User: The target is a DUF7674 domain-containing protein from Flavobacteriales, possibly only one domain of it. The binder is a nanobody.

Target sequence: MKNNNWTNLVDGKMNPNEYYSEMITEFPILKNEIENEEPEMVHFRMEIFSSYNIEQIKTKKHSELKRCFEFQESRIEKLNHELINAMNVSYCESLLLGECAKEMADIKELMTPKLKRFYEEYGKYYEELTKS

Starting nanobody sequence: QVQLVETGGGLVQAGGSLRLSCVASGGSISSHSMGWFRQAPGKERDFVAGILRYTGYQYYQDSVKGRFTISRDNAKNTVYLQMNSLKPEDTAVYYCKAFPTYSGTTGTSTSVWGRGTLVTVSS

Predicted starting complex, target first:
Amino acid sequence: MKNNNWTNLVDGKMNPNEYYSEMITEFPILKNEIENEEPEMVHFRMEIFSSYNIEQIKTKKHSELKRCFEFQESRIEKLNHELINAMNVSYCESLLLGECAKEMADIKELMTPKLKRFYEEYGKYYEELTKS
Amino acid sequence: QVQLVETGGGLVQAGGSLRLSCVASGGSISSHSMGWFRQAPGKERDFVAGILRYTGYQYYQDSVKGRFTISRDNAKNTVYLQMNSLKPEDTAVYYCKAFPTYSGTTGTSTSVWGRGTLVTVSS
């Protein structure tokens, strides 16, 4: 890929250690799975969270799903470049292309405003990338 | 549960190349992000390369960037590690891993490791 900014990244100061520490505090059910992955596994740790979100979609637990979206919303403008990349290629991509892709037309309307914009921008970028 | 078997290890001189294969059975690798790790004698197991399950986005330890390439072939249920420009420091047992995801059924990790394949790089 010629341009590293295909994701429209905004570089903040929150690092992966802070981000995942806060995630474990908010979602203690994920603590063991996240901690079993080394801290450097930023994208693979994010896949644990995205699969948790997908489980809430599958089981129609929209209250818990909204908690997941709120967690991302309050942090999305603070993330450093490494986390922004994981948000695109691990989180948004899992929602866009994963097992709940068909549900996302309705589910994205449950997203908080900044997260929804971020998700839709990734979707547009992905469409441009695959247009050829 | 998926099971992983690595092949392709061996003895090679510095500057040489090897291709490792990781064949899965009992499940599909398309459900998992995949990775390669290595463990040198007396060291902890270290990450080498990883590949995400959806678009195949790739990650590399800094010391192998530009020399090693991870790839996957979902139709053959196989993950590869192409290792070029090998150095004696690359000597290790190389392990394939299927990364865990959250499961609502049991909440247990689906992380799986292969048994390893030895790579020896002589000077």
């Amino acid at each position: 890929m010629k341009n590293n900014n295909w994701t429209n990244l905004v570089d903040g100061k929150m690092n992966p250690n802070e981000y995942y520490s806060e995630m474990i505090t908010e979602f203690p059910i994920l603590k063991n799975e996240i901690e079993n992955e080394e801290p450097e596994m930023v994208h693979f740790r994010m896949e644990i969270f995205s699969s948790y979100n997908i489980e809430q979609i599958k089981t129609k637990k929209h209250s818990e799903l909204k908690r997941c979206f709120e967690f991302q919303e309050s942090r999305i403008e603070k993330l450093n470049h490494e986390l922004i990349n994981a948000m695109n290629v691990s989180y948004c991509e899992s929602l866009l292309l994963g097992e709940c892709a068909k549900e996302m037309a309705d589910i994205k309307e449950l997203m908080t405003p900044k997260l929804k914009r971020f998700y839709e921008e990734y979707g547009k970028y992905y469409e441009e990338l695959t247009k050829s | 549960q998926v099971q992983l078997v690595e092949t392709g290890g061996g003895l090679v001189q510095a500057g040489g190349s090897l291709r490792l294969s990781c064949v899965a059975s009992g499940g599909s690798i398309s459900s998992h992000s995949m990775g390669w790790f290595r463990q040198a004698p007396g060291k902890e197991r270290d990450f080498v390369a990883g590949i995400l399950r959806y678009t195949g986005y790739q990650y590399y330890q800094d010391s192998v960037k530009g020399r090693f390439t991870i790839s996957r072939d979902n139709a053959k249920n196989t993950v590869y590690l192409q290792m070029n420009s090998l150095k004696p420091e690359d000597t290790a047992v190389y392990y394939c891993k299927a990364f865990p995801t959250y499961s609502g059924t049991t909440g247990t990790s689906t992380s799986v490791w292969g048994r390893g394949t030895l790579v020896t790089v002589s000077s």

What does the site look like?

Reply: It is mostly helical, with greasy patches ringed by acid. Target Phe44 sits near the middle, with Met41, Val89 and Leu97 around it, and Glu37, Glu47, Glu55 and Glu93 supply negative charge. Numbering runs sequentially along each chain. Structures and outcomes alike are computed, not measured, so every statement about binding here is a prediction from models.

In the starting design, CDR1 Ser33 touches Phe44 and hydrogen-bonds to Glu47. CDR2 covers Phe44, Val89 and Glu93 through Leu52, Tyr54, Thr55, Tyr57 and Tyr59. In CDR3, Lys97 forms a salt bridge with Glu37, Phe99 covers Glu37 and Phe44, and Tyr102 settles among Ile29, Leu30, Ser51, Tyr52 and Glu55.

User: Round one pairs L52W in CDR2 with F99W in CDR3. How does it fare against the starting design?

Reply: The pair is predicted to be severely damaging, so the starting design remains the working design. Leu52 lies against Phe44 and Val89, and Phe99 against Glu37 and Phe44. With both tryptophans in place, the model finds no dependable way to dock the nanobody. Bulk is a plausible cause, since tryptophan is much larger than leucine, but the two mutations aren't separated.

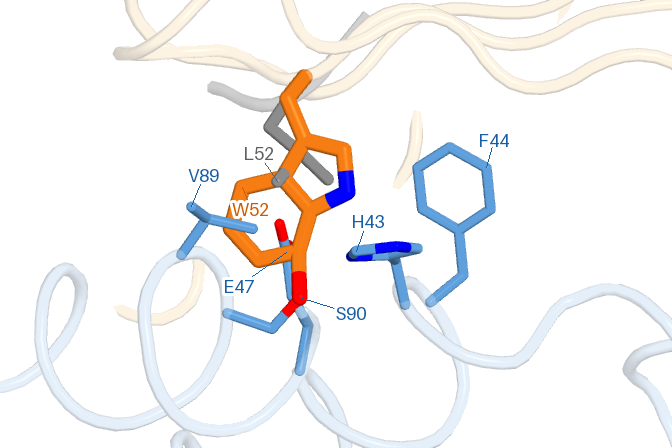
Close-up of L52W, with the old side chain gray, the new one orange and target residues His43, Phe44, Glu47, Val89 and Ser90 blue. Each close-up shows one of several predicted models, with close polar atoms joined by dashes; some don't hold up in repeat predictions, and the text doesn't count them.

User: The next round combines R53Y in CDR2 with G107S in CDR3. What happens?

Reply: This is again predicted to be severely damaging, and neither mutation is kept. Arg53 only grazes Glu47 and Ser51, while Gly107 lies at the edge of Glu33. The modelled complex loses its reliable placement. One possible factor is charge: tyrosine removes a positive side chain from beside an acidic residue. The contacts can't show how much G107S matters.

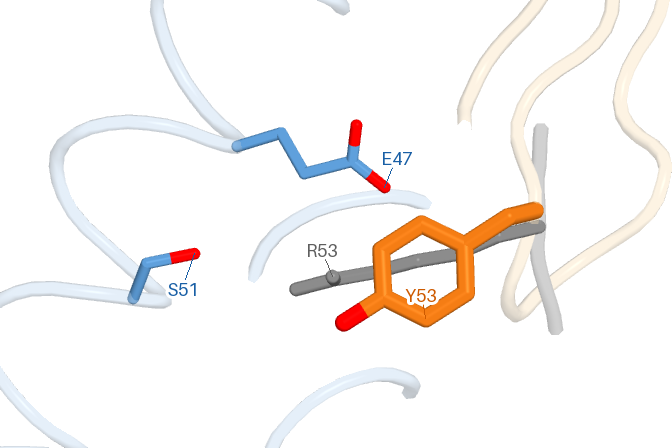
Close-up of R53Y near target residues Glu47 and Ser51.

User: Now R53T, together with M34I in CDR1. Does the working design change?

Reply: No, the pair is predicted to be damaging, though less drastically than the previous two. Thr53 actually gains hydrogen bonds to Glu47, from both its backbone and its side chain. Elsewhere, Tyr54 loses Leu97 and Thr55 loses both its hydrogen bonds to Glu93. Those losses may outweigh the gain. Residue 34 has no steady target contact before or after, so its part is unclear.

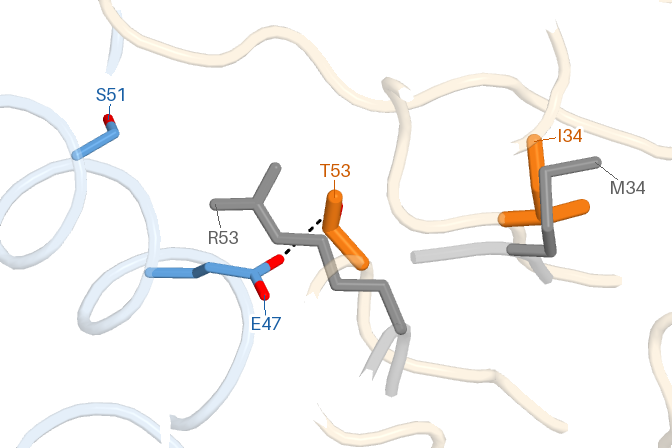
Close-up of R53T and M34I, with target residues Glu47 and Ser51.

User: Round four takes Y59F in CDR2 and G104P in CDR3. How do they do?

Reply: Together they are predicted to be advantageous, and both are carried forward into a new working design. Phe59 stays against His43 and Phe44 but gives up the tyrosine's hydrogen bond to His43. Pro104 now rests on Glu55, which Gly104 only brushed. Tyr57 also loses its hydrogen bond to Asn85. The added contact at Glu55 may help, and the aromatic ring at 59 evidently still fits without its hydroxyl, but the credit belongs to the pair.

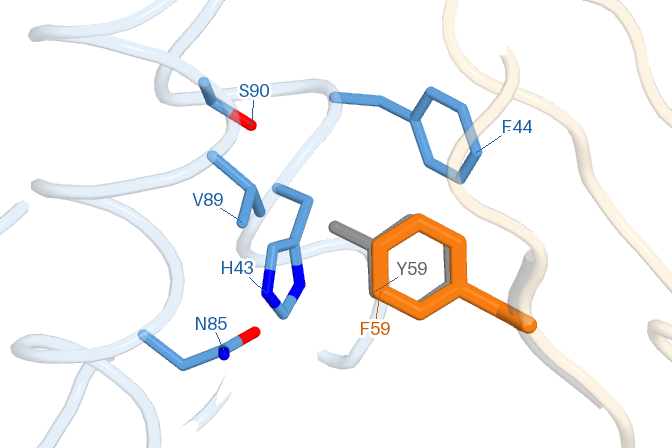
Close-up of Y59F, with target residues His43, Phe44, Asn85, Val89 and Ser90.

User: Against that design, round five tries L52F and P104A. What is the result?

Reply: A severely damaging pair, by prediction, so Leu52 and Pro104 stay. Phe52 touches Val89 and Ser90 but no longer Phe44, and Phe99 loses Met41. Ala104 still reaches Glu55. The larger, stiffer ring at 52 may suit this spot poorly, although P104A could also contribute.

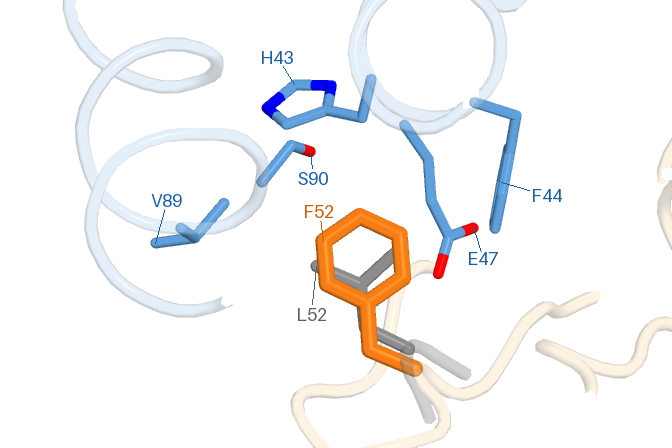
Close-up of L52F, with target residues His43, Phe44, Glu47, Val89 and Ser90.

User: What about L52N with R53M?

Reply: That is predicted to be severely damaging too, and the working design stands. Leu52's greasy contact with Phe44 and Val89 is replaced by a polar side chain, and Arg53's positive charge near Glu47 disappears. No trustworthy docked arrangement emerges. Both swaps look chemically unfavorable here, but the round can't rank them.

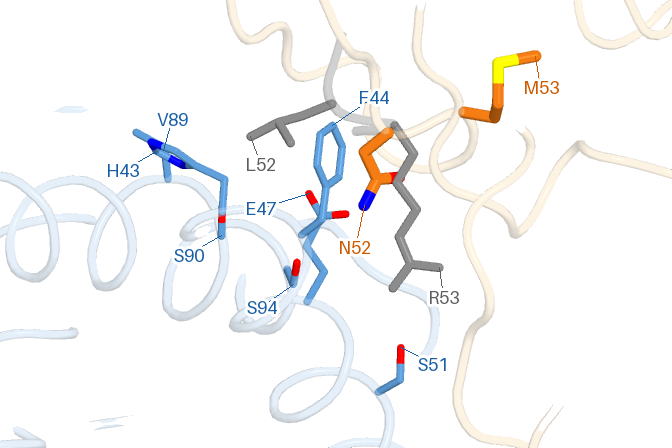
Close-up of L52N and R53M, with target residues His43, Phe44, Glu47, Ser51, Val89, Ser90 and Ser94.

User: Round seven moves to T55H in CDR2 and F99I in CDR3. Better or worse?

Reply: Neither: the pair is predicted to be tolerated, landing about level with the working design, which is therefore left unchanged. His55 keeps the backbone hydrogen bond to Glu93, loses the side-chain one, and reaches Tyr126 and Leu129. Ile99 holds Phe44 but drops Glu37 and Met41, and Pro100 also leaves Glu37. New contacts from Leu52 and Tyr57 to His43, and from Tyr54 to Glu93, may offset those losses.

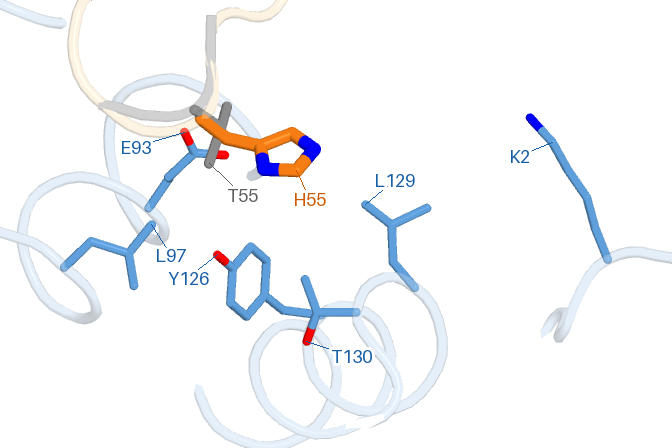
Close-up of T55H, with target residues Lys2, Glu93, Leu97, Tyr126, Leu129 and Thr130.

User: Then S33E in CDR1 with F99V in CDR3?

Reply: Severely damaging, according to the prediction, and neither mutation is kept. Ser33 touches Phe44 and hydrogen-bonds to Glu47; Phe99 spans Glu37, Met41 and Phe44. The variant has no reliable modelled pose. Glu33 would put a negative charge near the target's own Glu47, so repulsion is a reasonable inference, with the smaller Val99 a possible second problem.

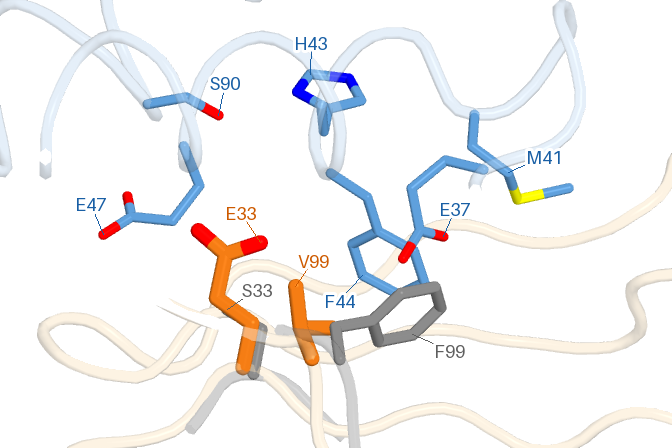
Close-up of S33E and F99V, with target residues Glu37, Met41, His43, Phe44, Glu47 and Ser90.

User: Round nine changes two CDR2 positions, L52M and T55Q. How does the working design compare?

Reply: It is overtaken: the pair is predicted to be advantageous, and both mutations are carried forward. Met52 keeps Phe44, exchanges Val89 for Ser90 and adds Glu47. Gln55 retains its backbone hydrogen bond to Glu93, loses the threonine side chain's bond, and extends to Leu97 and Tyr126. Tyr54 also gains Glu93. Longer side chains at both positions may simply cover more surface, but their effects aren't separated.

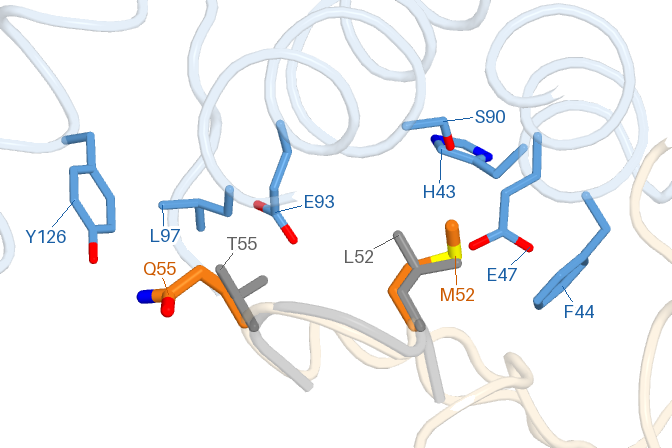
Close-up of T55Q and L52M, with target residues His43, Phe44, Glu47, Ser90, Glu93, Leu97 and Tyr126.

User: With Met52 and Gln55 in place, what do I29L in CDR1 and F99V do?

Reply: They are predicted to be damaging as a pair, so both are dropped. Val99 keeps Phe44 but loses Glu37 and Met41, and Pro100 loses Glu37. Arg53 gains a salt bridge with Glu47, while Met52 and Tyr57 pick up His43, yet the ranking still falls. The smaller side chain at 99 is the likelier culprit, because residue 29 has no steady target contact in either version.

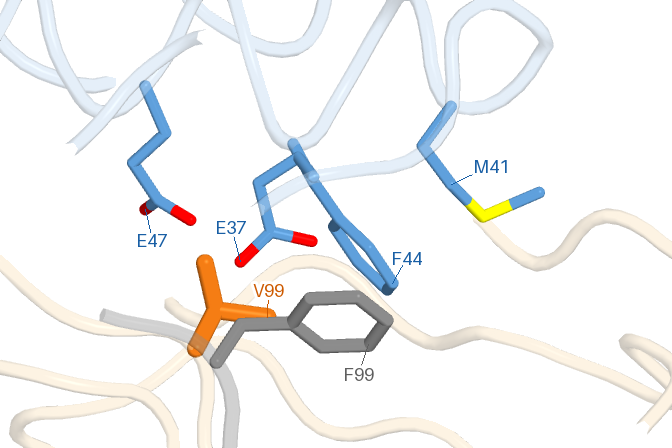
Close-up of F99V, with target residues Glu37, Met41, Phe44 and Glu47.

User: Round eleven is Q55S plus F59Y, which puts the original tyrosine back at 59. Is that an improvement?

Reply: No, it is predicted to be severely damaging, and Gln55 and Phe59 remain. Tyr59 regains its hydrogen bond to His43 while still covering His43 and Phe44, and Arg53 forms a salt bridge with Glu47. Ser55, however, only touches Glu93, losing the backbone hydrogen bond as well as Leu97 and Tyr126. The short serine side chain may cost more than the regained bond returns.

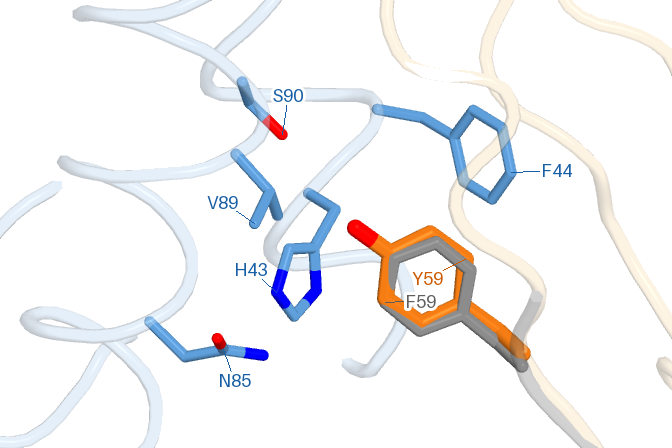
Close-up of F59Y, with target residues His43, Phe44, Asn85, Val89 and Ser90.

User: And Q55S alongside F99V?

Reply: Also severely damaging by prediction, leaving the working design as it was. This time Ser55 hydrogen-bonds to Glu93 through both backbone and side chain, but it still misses Leu97 and Tyr126. Val99 again holds only Phe44, and Pro100 loses Glu37. New contacts at Met52, Arg53 and Tyr57 don't rescue the ranking. Lost coverage at both positions is the simplest inference.

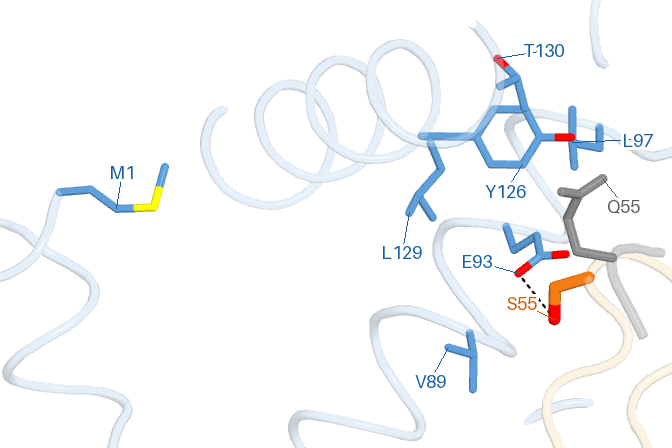
Close-up of Q55S, with target residues Met1, Val89, Glu93, Leu97, Tyr126, Leu129 and Thr130.

User: Next come G50K in CDR2 and T101D in CDR3. Where do they lead?

Reply: To another severely damaging prediction, and neither is adopted. Gly50 just reaches Phe44, and Thr101 sits against Ser51. The variant yields no dependable arrangement at the site. Lysine brings a long, charged side chain close to greasy Phe44, while Asp101 adds negative charge to an already acidic neighborhood. Either could be at fault.

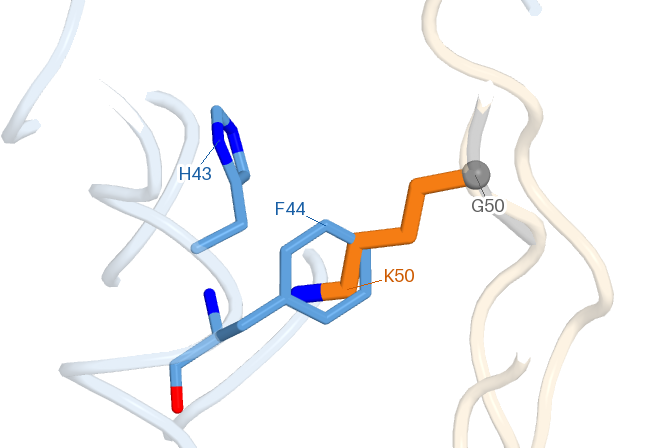
Close-up of G50K laid onto the earlier design's pose, with target residues His43 and Phe44.

User: Round fourteen revisits two mutations in a new pairing, I29L and G107S. Do they fare differently together?

Reply: Yes, this pair is predicted to be advantageous, and both mutations join the working design. The contacts give little explanation: neither residue steadily touches the target before or after. The one recorded gain is elsewhere in CDR3, where Ser111 hydrogen-bonds to Glu37. Whether either mutation causes that is unknown.

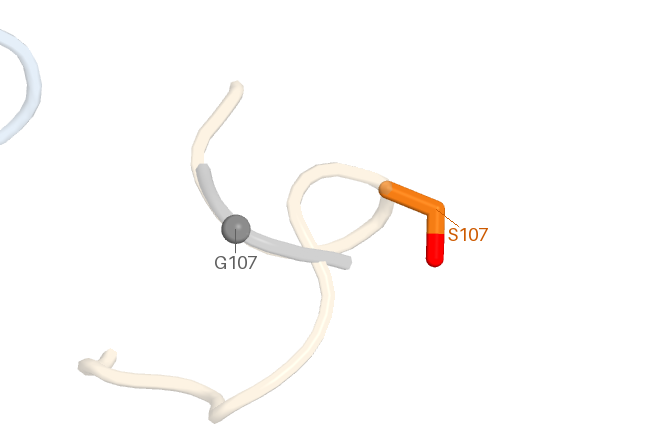
Close-up of G107S with the old binder laid onto the new pose, where no target residue is close enough to be drawn.

User: Now S33L in CDR1 and T101H in CDR3. What changes?

Reply: The pair is predicted to be severely damaging, so Ser33 and Thr101 stay. Ser33 gives the working design a contact with Phe44 and a hydrogen bond to Glu47; Thr101 rests on Ser51. With both replaced, no convincing pose remains. Leucine's side chain can't make a hydrogen bond to Glu47, which may matter, but T101H is an equally open suspect.

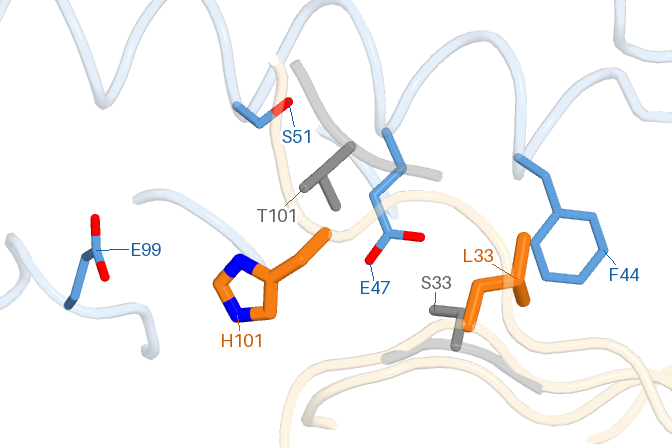
Close-up of S33L and T101H laid onto the earlier design's pose, with target residues Phe44, Glu47, Ser51 and Glu99.

User: Round sixteen has S33T with F99A. Does the gentler change at 33 hold up?

Reply: Not in this pairing, which is predicted to be severely damaging and is set aside. Thr33 does keep Phe44 and the hydrogen bond to Glu47. Ala99, though, retains only Phe44, losing Glu37 and Met41. Framework Phe37 moves onto Met41 and Phe44, Met52 trades Phe44 for Val89, and Ser111 loses its bond to Glu37. Alanine's small size is the likelier weakness, though S33T isn't cleared.

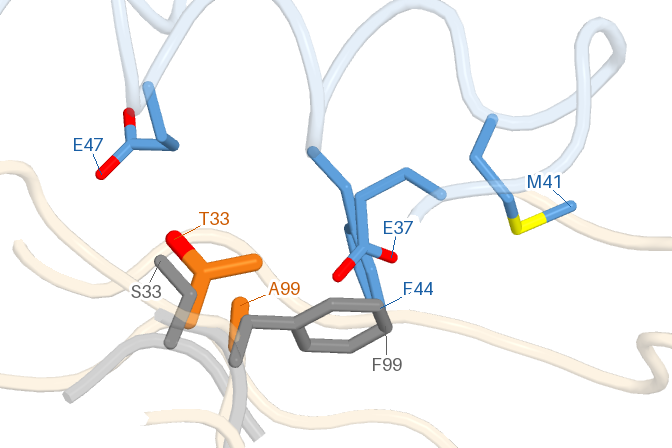
Close-up of S33T and F99A, with target residues Glu37, Met41, Phe44 and Glu47.

User: So which design comes out on top overall?

Reply: The one from round fourteen, carrying I29L, L52M, T55Q, Y59F, G104P and G107S. It is predicted to be far better than the starting design, with a confidently modelled interface.

Final nanobody sequence: QVQLVETGGGLVQAGGSLRLSCVASGGSLSSHSMGWFRQAPGKERDFVAGIMRYQGYQFYQDSVKGRFTISRDNAKNTVYLQMNSLKPEDTAVYYCKAFPTYSPTTSTSTSVWGRGTLVTVSS

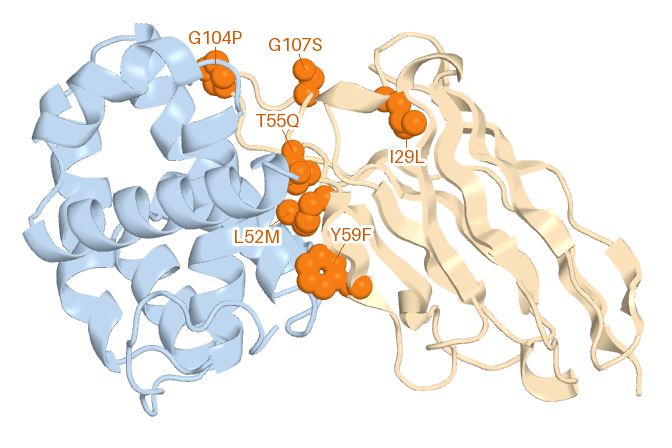
The whole final complex, target pale blue and binder pale orange, with the side chains that differ from the start as orange spheres.

User: What does this target want from a binder?

Reply: The predictions favor close, greasy coverage of target Phe44, framed by polar and positive groups that answer its glutamates.

Position 52 favors a flexible, medium-sized greasy side chain. Leucine serves and methionine appears in an advantageous pair, whereas tryptophan, phenylalanine and asparagine all fall in severely damaging ones. Position 59 favors an aromatic ring on His43 and Phe44; the tyrosine's hydrogen bond seems dispensable. At 99, phenylalanine is the safest choice because it spans Glu37, Met41 and Phe44. Isoleucine is tolerated alongside T55H, but valine, alanine and tryptophan appear only in losing pairs.

At 55, reach matters: glutamine, which extends past Glu93 to Leu97 and Tyr126, does well, histidine is tolerated, and serine fails in both its pairings. Keep Ser33, which touches Phe44 and bonds to Glu47, since every replacement tried sits in a severely damaging pair. Keep Arg53 as well: it ends in a salt bridge with Glu47, and none of its replacements belongs to a successful pair. Lys97 answers Glu37, and Tyr102 fills the pocket around Ile29 and Tyr52, though neither is ever varied. Proline at 104 adds contact with Glu55.

Avoid extra negative charge facing the glutamates, oversized rings at 52 and shrunken side chains at 55 or 99. Hold all this with some doubt, because every round changes two residues at once. I29L and G107S show why that matters: each appears in a losing pair, yet together they are predicted to help, for reasons the contacts don't reveal.